Antibody Fv variants against a DUF6590 domain-containing protein from the Colletotrichum orchidearum species complex

Target sequence: MRGPYGEEFYVGIRRFVVVANDEGHSNCVPILTYGGKGCRKNGVKARTHGIIYTSRKPHMVPGEPSLGFKEVKARLIDGETLSRESRINYAKICTVEHNVKVLLIGNVVKDDVRVISNAVDDCWQQKKQLQYQYGY

Starting Fv, numbered sequentially along each chain: VH: EVQLVESGGGLVQPGGSLRLSCAASGYTFTDYDINWVRQAPGKGLEWVGWISPYSGKSTYAADFKRRFTFSLDTSKSTAYLQMNSLRAEDTAVYYCAKEEITKEPQNTYLDVWGQGTLVTVSS VL: DIQMTQSPSSLSASVGDRVTITCSASQDIDKFLNWYQQKPGKAPKVLIYFASKLQSGVPSRFSGSGSGTDFTLTISSLQPEDFATYYCQQSEKDPLTFGQGTKVEIK

Structure prediction before any mutation:
């Protein structure tokens, strides 16, 4: 896909978990596989992540360090999948405007919804404490 | 070649105890969970539970939770099933099975089974 | 717990016949359904996983279909080596549960 000035853009699909809806947009956290390495990938802070899975139980990636948050289960609509390397980065809050075309591919099971909100809050609290400590 | 070999079955009296072994080879033991499944003579398959060599976590079917205990020796790539307070209805062939989990879609199934070991509980 | 019900309990068929085995779950299990074959005196062997995916090394005459609560295993042209008992098994949640089995006899 090319922009109005001839530059090239990569067009792809990214998956998110919606954590809050607001006027005109949603606050989300991304689901990433890190190229199939999960949190074993260099530079990834495993302690801000948790597993999202669609089978009966979570699966660790061989060599992956312990993740920071409890796994959550999702149920997907027919035809949609998540890889076993799928991880939520709870520290990377993203805004998705409601005018952006999105597809709802599933839901986190009800009993696990609180795990997500607590993980986002925990990561946010750590950022606020760090900013307060250094006067930001 | 992935292989699982059960051992330790035999004849035991009601109320007795027995420890089964499941020796694994041909794969990285800590990467895959081990399930235990039993089959009474002439009957169908009954799931006993699973243990994770990675996390050490276990889950048991309700009927076994108080009497059966899973354990591991990762240095020997071996899983164990400790059975206590055995009853006549525990007479069965006991299988261990390696659990496979697919990437996308995520699904679990028992891709490699041992040959089974017979436990007979009789007075 | 999720109950799995297979039908029929047994059947007899000739070599070359098309054989159909059904499996019903007591609740929606999506496609988390596996099929196993067990020959007398042997351990079970996985044939089909995730309702319809064929395990490596399993002949293409085996196929699976279904979603939700109702599932089917089909053998398109029965061979002498297909004499066995077949089990469905749900993998949606613990405890894992199996159907009661379907014995296929070749006559």
């Amino acid at each position: 896909m090319r922009g109005p000035y001839g530059e090239e853009f990569y067009v792809g699909i990214r998956r998110f978990v919606v954590v809050a809806n607001d006027e005109g947009h949603s606050n989300c956290v991304p689901i990433l596989t890190y190229g199939g390495k999960g949190c074993r990938k260099n530079g990834v802070k495993a302690r801000t992540h948790g597993i999202i899975y669609t089978s009966r139980k979570p699966h660790m990636v061989p060599g992956e360090p312990s993740l920071g948050f409890k796994e959550v289960k999702a149920r997907l609509i027919d035809g949609e999948t998540l890889s076993r390397e799928s991880r939520i980065n709870y520290a990377k809050i993203c805004t998705v405007e409601h005018n952006v075309k999105v597809l709802l591919i599933g839901n986190v099971v009800k009993d696990d919804v609180r795990v997500i909100s607590n993980a986002v809050d925990d990561c946010w609290q750590q950022k606020k404490q760090l900013q307060y400590q250094y006067g930001y | 070649e992935v292989q699982l070999v059960e051992s330790g079955g035999g004849l035991v009296q009601p109320g007795g105890s027995l420890r089964l072994s499941c020796a694994a080879s041909g794969y990285t033991f800590t990467d895959y969970d081990i399930n235990w499944v039993r089959q009474a003579p002439g009957k169908g398959l009954e799931w006993v539970g699973w243990i994770s060599p990675y996390s050490g976590k276990s889950t048991y079917a309700a009927d076994f939770k108080r009497r059966f205990t899973f354990s591991l020796d990762t240095s020997k790539s071996t899983a164990y099933l400790q059975m206590n307070s055995l009853r006549a209805e525990d007479t069965a062939v006991y299988y261990c099975a390696k659990e496979e989990i697919t990437k996308e879609p995520q699904n679990t199934y028992l891709d490699v089974w041992g040959q089974g070991t017979l436990v007979t509980v009789s007075s | 717990d999720i109950q799995m019900t297979q039908s029929p309990s047994s059947l007899s068929a000739s070599v070359g016949d098309r054989v159909t085995i059904t499996c019903s779950a007591s609740q929606d299990i999506d496609k988390f359904l596996n099929w196993y074959q067990q020959k007398p005196g042997k351990a079970p062997k996985v044939l089909i996983y995730f309702a319809s995916k064929l395990q490596s090394g399993v002949p293409s005459r085996f196929s699976g279909s279904g979603s939700g609560t109702d599932f089917t295993l089909t053998i398109s042209s029965l061979q002498p080596e297909d004499f066995a008992t077949y089990y469905c098994q749900q993998s949606e949640k613990d405890p894992l549960t199996f159907g009661q089995g379907t014995k296929v006899e070749i006559k």

All structures and binding changes reported here are computed predictions, not experimental observations.

1. Given heavy-chain I101L and light-chain F32R, the variant was expected to equal the template, the best design so far, in binding. In CDR-H3, L101 still packed on target H59 but lacked the backbone hydrogen bond to R84. In CDR-L1, R32 traded packing on target T54 and S55 for a hydrogen bond to the T54 backbone. The salt bridge from light-chain K31 to target D78 also disappeared, apparently at little net cost. Neither change was kept.

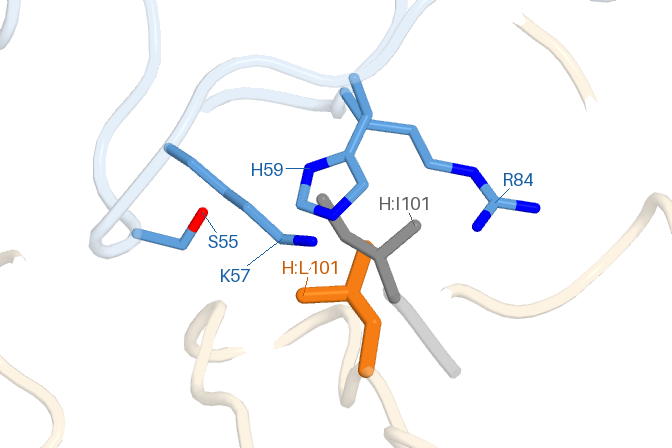
Heavy-chain I101L beside target S55, K57, H59 and R84, with the old side chain gray, the new one orange and target residues blue. Only one of the repeated predictions is pictured each time, with dashes for its possible hydrogen bonds; the text counts only contacts that most of the models share.

2. Variant heavy-chain D33V with light-chain D30L showed no change in predicted affinity. In CDR-H1, V33 replaced a salt bridge to target K57 with packing. In CDR-L1, L30 settled against target R75, which D30 had only grazed. Lysine and arginine offer aliphatic stems as well as charges, so nonpolar contact may have offset the lost ion pair. The template stood.

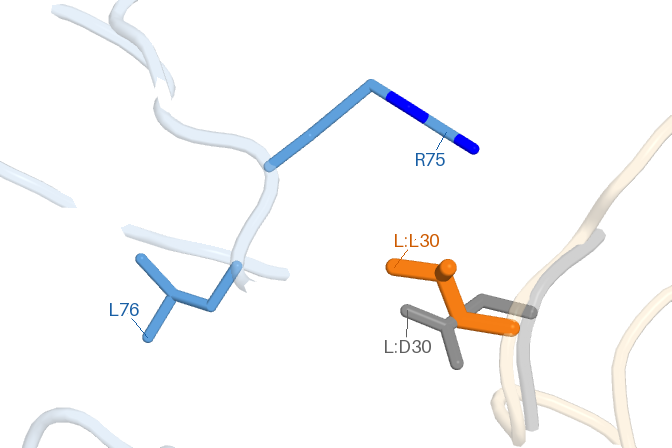
Light-chain D30L beside target R75 and L76.

3. Within the binder, heavy-chain E99D and light-chain L96F sharply decreased predicted affinity. E99, in CDR-H3, had formed salt bridges with target R56 and K57, while L96, in CDR-L3, packed on R56. The variant could not be placed reliably on the target. A shorter acid might not reach those charges, and a phenyl ring might crowd R56, but the effects could not be separated. Both changes were dropped.

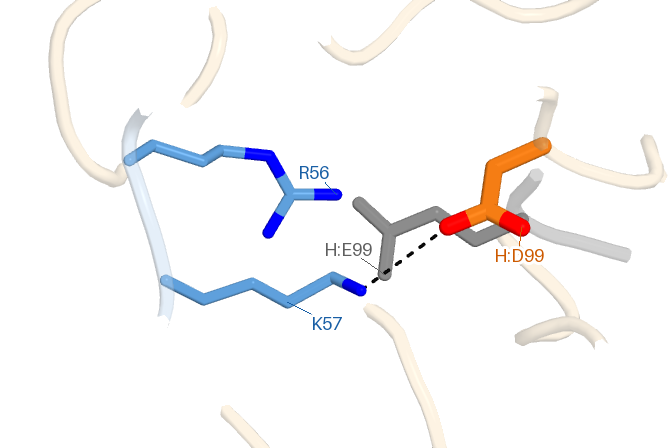
Heavy-chain E99D beside target R56 and K57.

4. The affinity prediction for heavy-chain E99L was a large decline from the template. Leucine removed the carboxylate that paired with target R56 and K57, and no dependable binding geometry emerged. Together with the aspartate variant, this suggested that the site needed negative charge, probably at glutamate's full reach. E99 stayed.

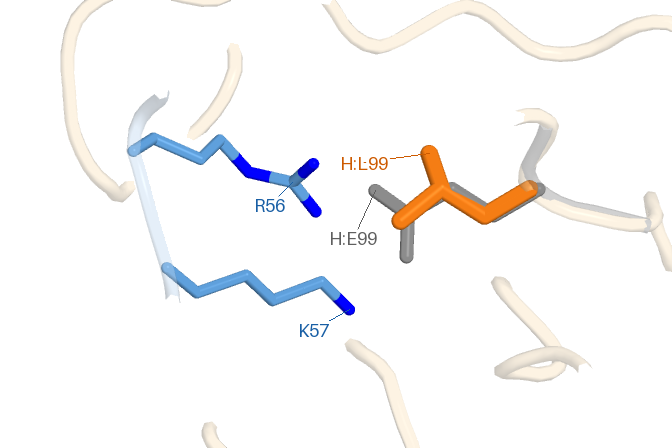
Heavy-chain E99L, laid onto the earlier design's pose, beside target R56 and K57.

5. With heavy-chain E104Q, predicted binding went down. E104, in CDR-H3, had hydrogen-bonded to target T81 and packed along the T81, L82 and S83 loop. Glutamine has nearly the same shape, yet the variant's placement was uncertain. The charged carboxylate may have been the better hydrogen-bond acceptor, even without a salt bridge. The change was discarded.

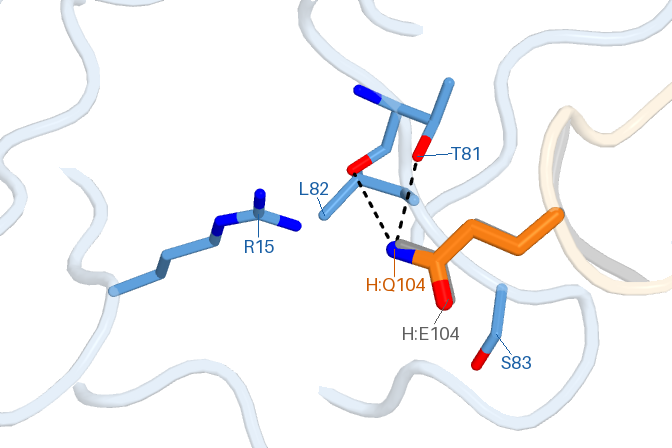
Heavy-chain E104Q beside target R15, T81, L82 and S83.

6. Heavy-chain P105R left the modelled complex about as stable as before. The CDR-H3 proline had merely brushed target T81. Arginine formed a salt bridge with target D78, packed on L76 and hydrogen-bonded to the L76 and I77 backbone, while its own backbone bonded to T54 and T81. However, heavy-chain E104 lost its hold on T81. That loss, or the removal of proline's rigidity, may have cancelled the gains. P105 was retained.

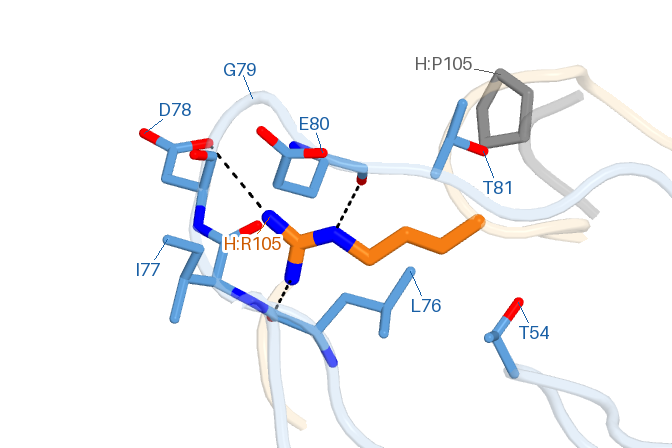
Heavy-chain P105R beside target T54, L76, I77, D78 and T81.

7. Given heavy-chain N35W, the variant was expected to fall far short of the template in binding. N35, in CDR-H1, had hydrogen-bonded to target R56, and the variant had no trustworthy bound arrangement. The much larger indole probably both removed that bond and took up room R56 needed. The template was unchanged.

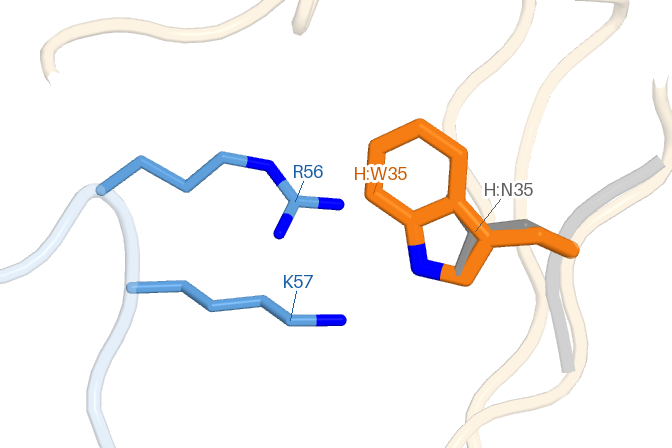
Heavy-chain N35W, laid onto the earlier design's pose, beside target R56 and K57.

8. Variant heavy-chain Q106N with light-chain E92F showed a loss in predicted affinity. Q106, in CDR-H3, had packed on target Y53, S83 and R84 and hydrogen-bonded to the L82 and S83 backbone. E92, in CDR-L3, had held target K73 through a salt bridge and a backbone hydrogen bond. The new contacts could not be read with confidence. Asparagine may have been too short, but phenylalanine also removed a charge, so neither could be singled out. Neither was carried forward.

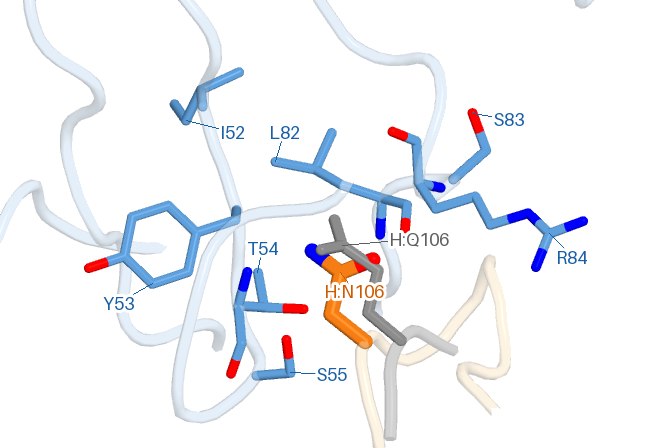
Heavy-chain Q106N, laid onto the earlier design's pose, beside target Y53, L82, S83 and R84.

9. The heavy-chain E104L change decreased predicted affinity and was not adopted. Leucine could offer packing against target T81 to S83, but its side chain could not hydrogen-bond to T81, and the bound geometry was unresolved. As with glutamine, the result suggested that filling this space did not replace the carboxylate.

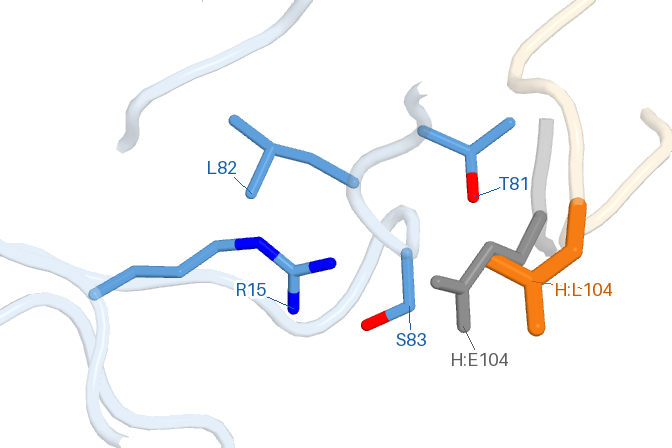
Heavy-chain E104L beside target R15, T81, L82 and S83.

10. The affinity prediction for light-chain K93F showed no real departure from the template. This CDR-L3 lysine had only skimmed target R56, and phenylalanine made similarly glancing contact with R56, K73 and R75. Heavy-chain Q106 exchanged a hydrogen bond to the target L82 backbone for one to S55. The position seemed too peripheral for its charge to matter much, and K93 remained.

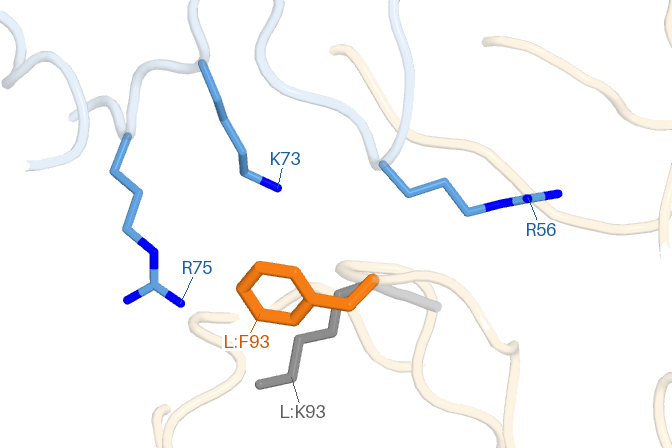
Light-chain K93F beside target R56, K73 and R75.

11. With heavy-chain K103E, predicted binding went down steeply. K103, in CDR-H3, had paired backbone to backbone with target R84, packed on R84 and E85, and formed a salt bridge with E85. No reliable complex was obtained for the variant. Charge reversal probably turned attraction to E85 into repulsion, so the change was rejected.

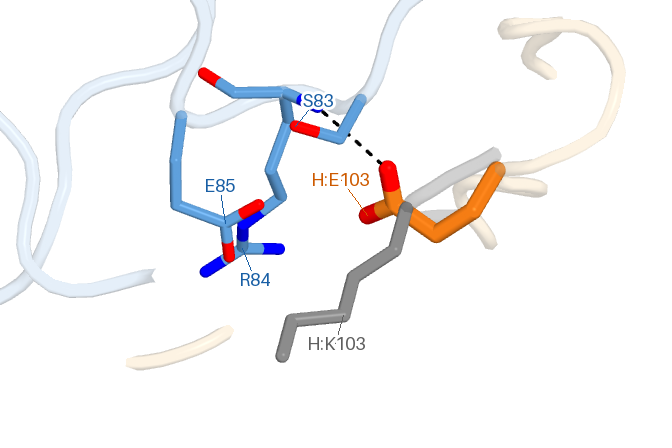
Heavy-chain K103E beside target S83, R84 and E85.

12. Light-chain D30E stabilized the modelled complex. Aspartate had made only faint contact with target R75 and L76, whereas glutamate formed a salt bridge with R75. The extra methylene presumably brought the same charge within range, supplying an ion pair that the earlier leucine could not. This variant became the template.

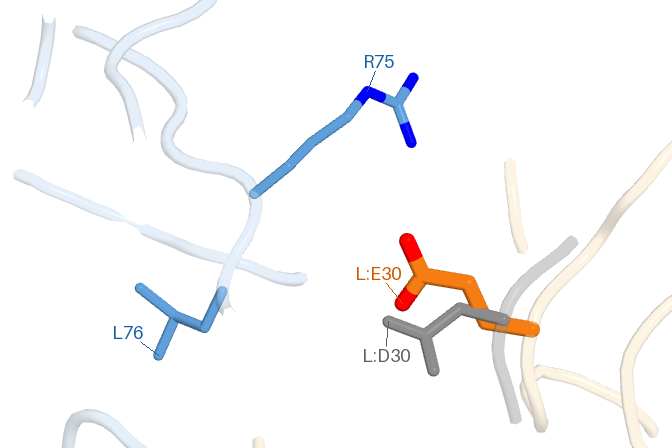
Light-chain D30E beside target R75 and L76.

13. Given heavy-chain I101L and light-chain E92F, the variant was expected to surpass the template in binding. L101 kept both the packing on target H59 and the backbone hydrogen bond to R84. F92 gave up salt bridges to target K73 and R75, instead packing on R75 and bonding to K73 through its backbone. With light-chain D28 and E30 already pairing with R75, a ring may have served better than another acid. Neither change was isolated, though the gain made Q106N the likelier cause of the loss in variant 8. Both were carried forward.

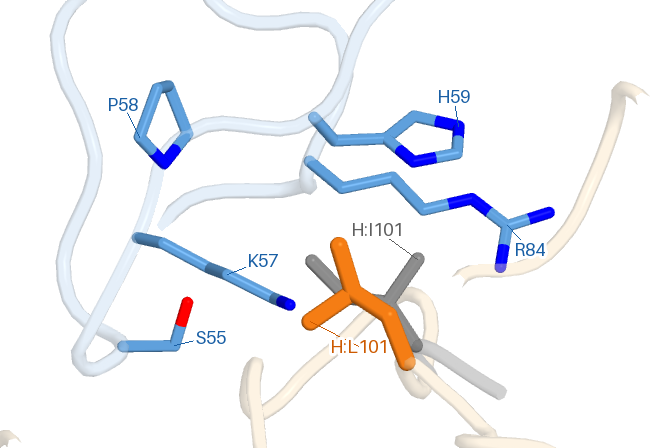
Heavy-chain I101L beside target K57, H59 and R84.

14. Variant heavy-chain E104D showed a large loss in predicted affinity. Aspartate kept the hydrogen bond and packing with target T81 but no longer contacted L82 or S83. Neighboring heavy-chain K103 lost its backbone pairing with target R84 and its salt bridge to E85. The shorter acid may have pulled CDR-H3 out of position to reach T81. Taken with glutamine and leucine, this implied that both charge and length mattered. E104 stayed.

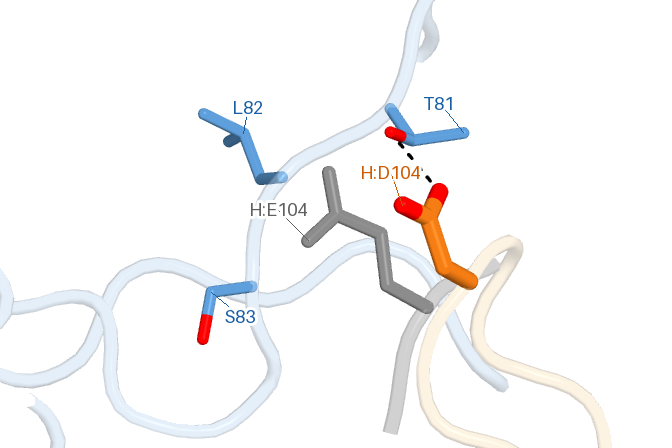
Heavy-chain E104D beside target T81, L82 and S83.

15. Heavy-chain T30R and light-chain S91A together increased predicted affinity. Position 30, in CDR-H1, had no persistent target contact before or after, and position 91, in CDR-L3, remained at the fringe of target R56. Heavy-chain L101 gained packing on target K57, while P105 lost packing on T81. These contacts did not clearly explain the gain or assign it to either change. Both entered the template.

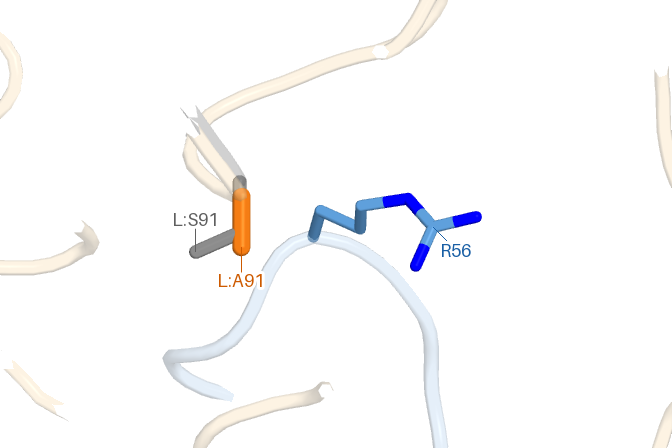
Light-chain S91A beside target R56.

16. The affinity prediction for heavy-chain Y54A was a decline from the template. The CDR-H2 tyrosine had packed on target M60, while alanine made no lasting contact. Heavy-chain E100 also lost a salt bridge to target R84, and packing was lost between heavy-chain L101 and target K57 and between light-chain F32 and target S55. A large side chain here may have helped seat the wider interface. The change was dropped.

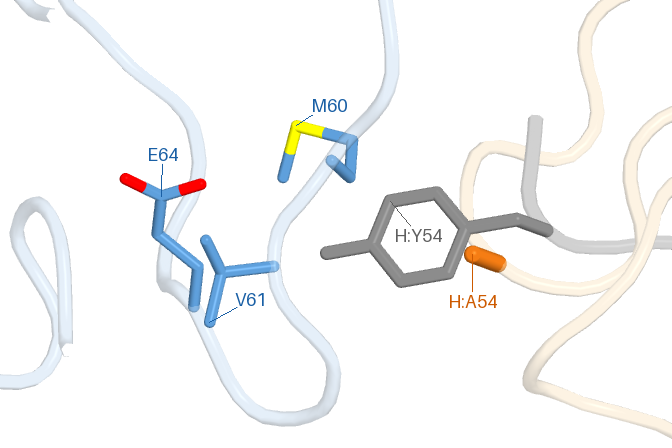
Heavy-chain Y54A beside target M60, V61 and E64.

17. With heavy-chain Y54R, predicted binding went up, and the change was kept. Arginine packed on target M60 as tyrosine had, suggesting that the position needed reach rather than an aromatic ring. Its charge might have suited nearby target E64, but no salt bridge appeared, so the contacts left the advantage unexplained.

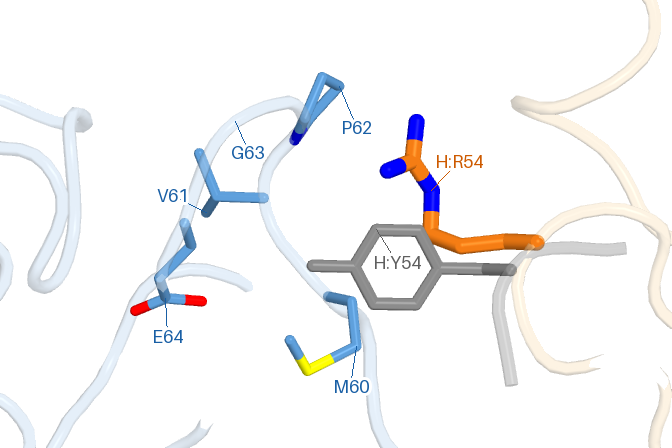
Heavy-chain Y54R beside target M60, V61, P62, G63 and E64.

The best design combined heavy-chain T30R/Y54R/I101L with light-chain D30E/S91A/E92F. It was predicted to bind far better than the starting Fv, with a confidently modelled interface.

Final Fv sequence: VH: EVQLVESGGGLVQPGGSLRLSCAASGYTFRDYDINWVRQAPGKGLEWVGWISPRSGKSTYAADFKRRFTFSLDTSKSTAYLQMNSLRAEDTAVYYCAKEELTKEPQNTYLDVWGQGTLVTVSS VL: DIQMTQSPSSLSASVGDRVTITCSASQDIEKFLNWYQQKPGKAPKVLIYFASKLQSGVPSRFSGSGSGTDFTLTISSLQPEDFATYYCQQAFKDPLTFGQGTKVEIK

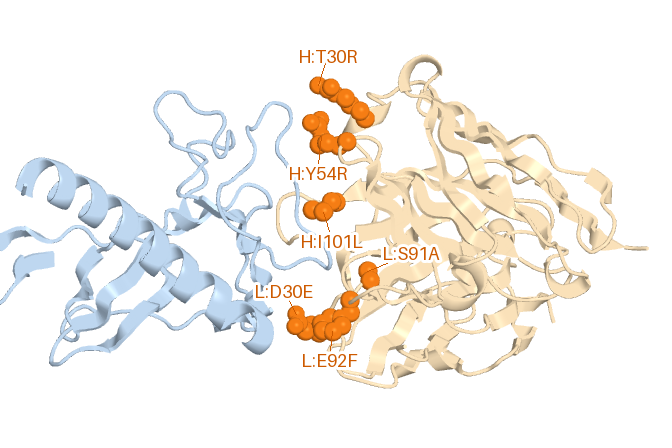
The whole final complex, with the target pale blue, the binder pale orange and side chains that differ from the start as orange spheres.

The predictions favored acids around target R56 and K57, above all heavy-chain E99, supported by heavy-chain D33 and light-chain D94. Along the target T81 to E85 loop, they favored glutamate at heavy-chain 104, lysine at 103 opposite E85 and, less certainly, glutamine at 106. Target R75 was best served by an acid long enough to reach it from light-chain 30, and target M60 by a long side chain at heavy-chain 54. The paired changes were less conclusive, particularly as light-chain F92 made no steady contact in the final model.

The predictions disfavored shortening or neutralizing heavy-chain E99 and E104, although E99D was never tried alone. They also disfavored an acid facing target E85, tryptophan at heavy-chain 35 beside target R56, and trimming heavy-chain 54 to alanine. Added contacts brought no predicted benefit when, as with heavy-chain P105R, they displaced existing ones.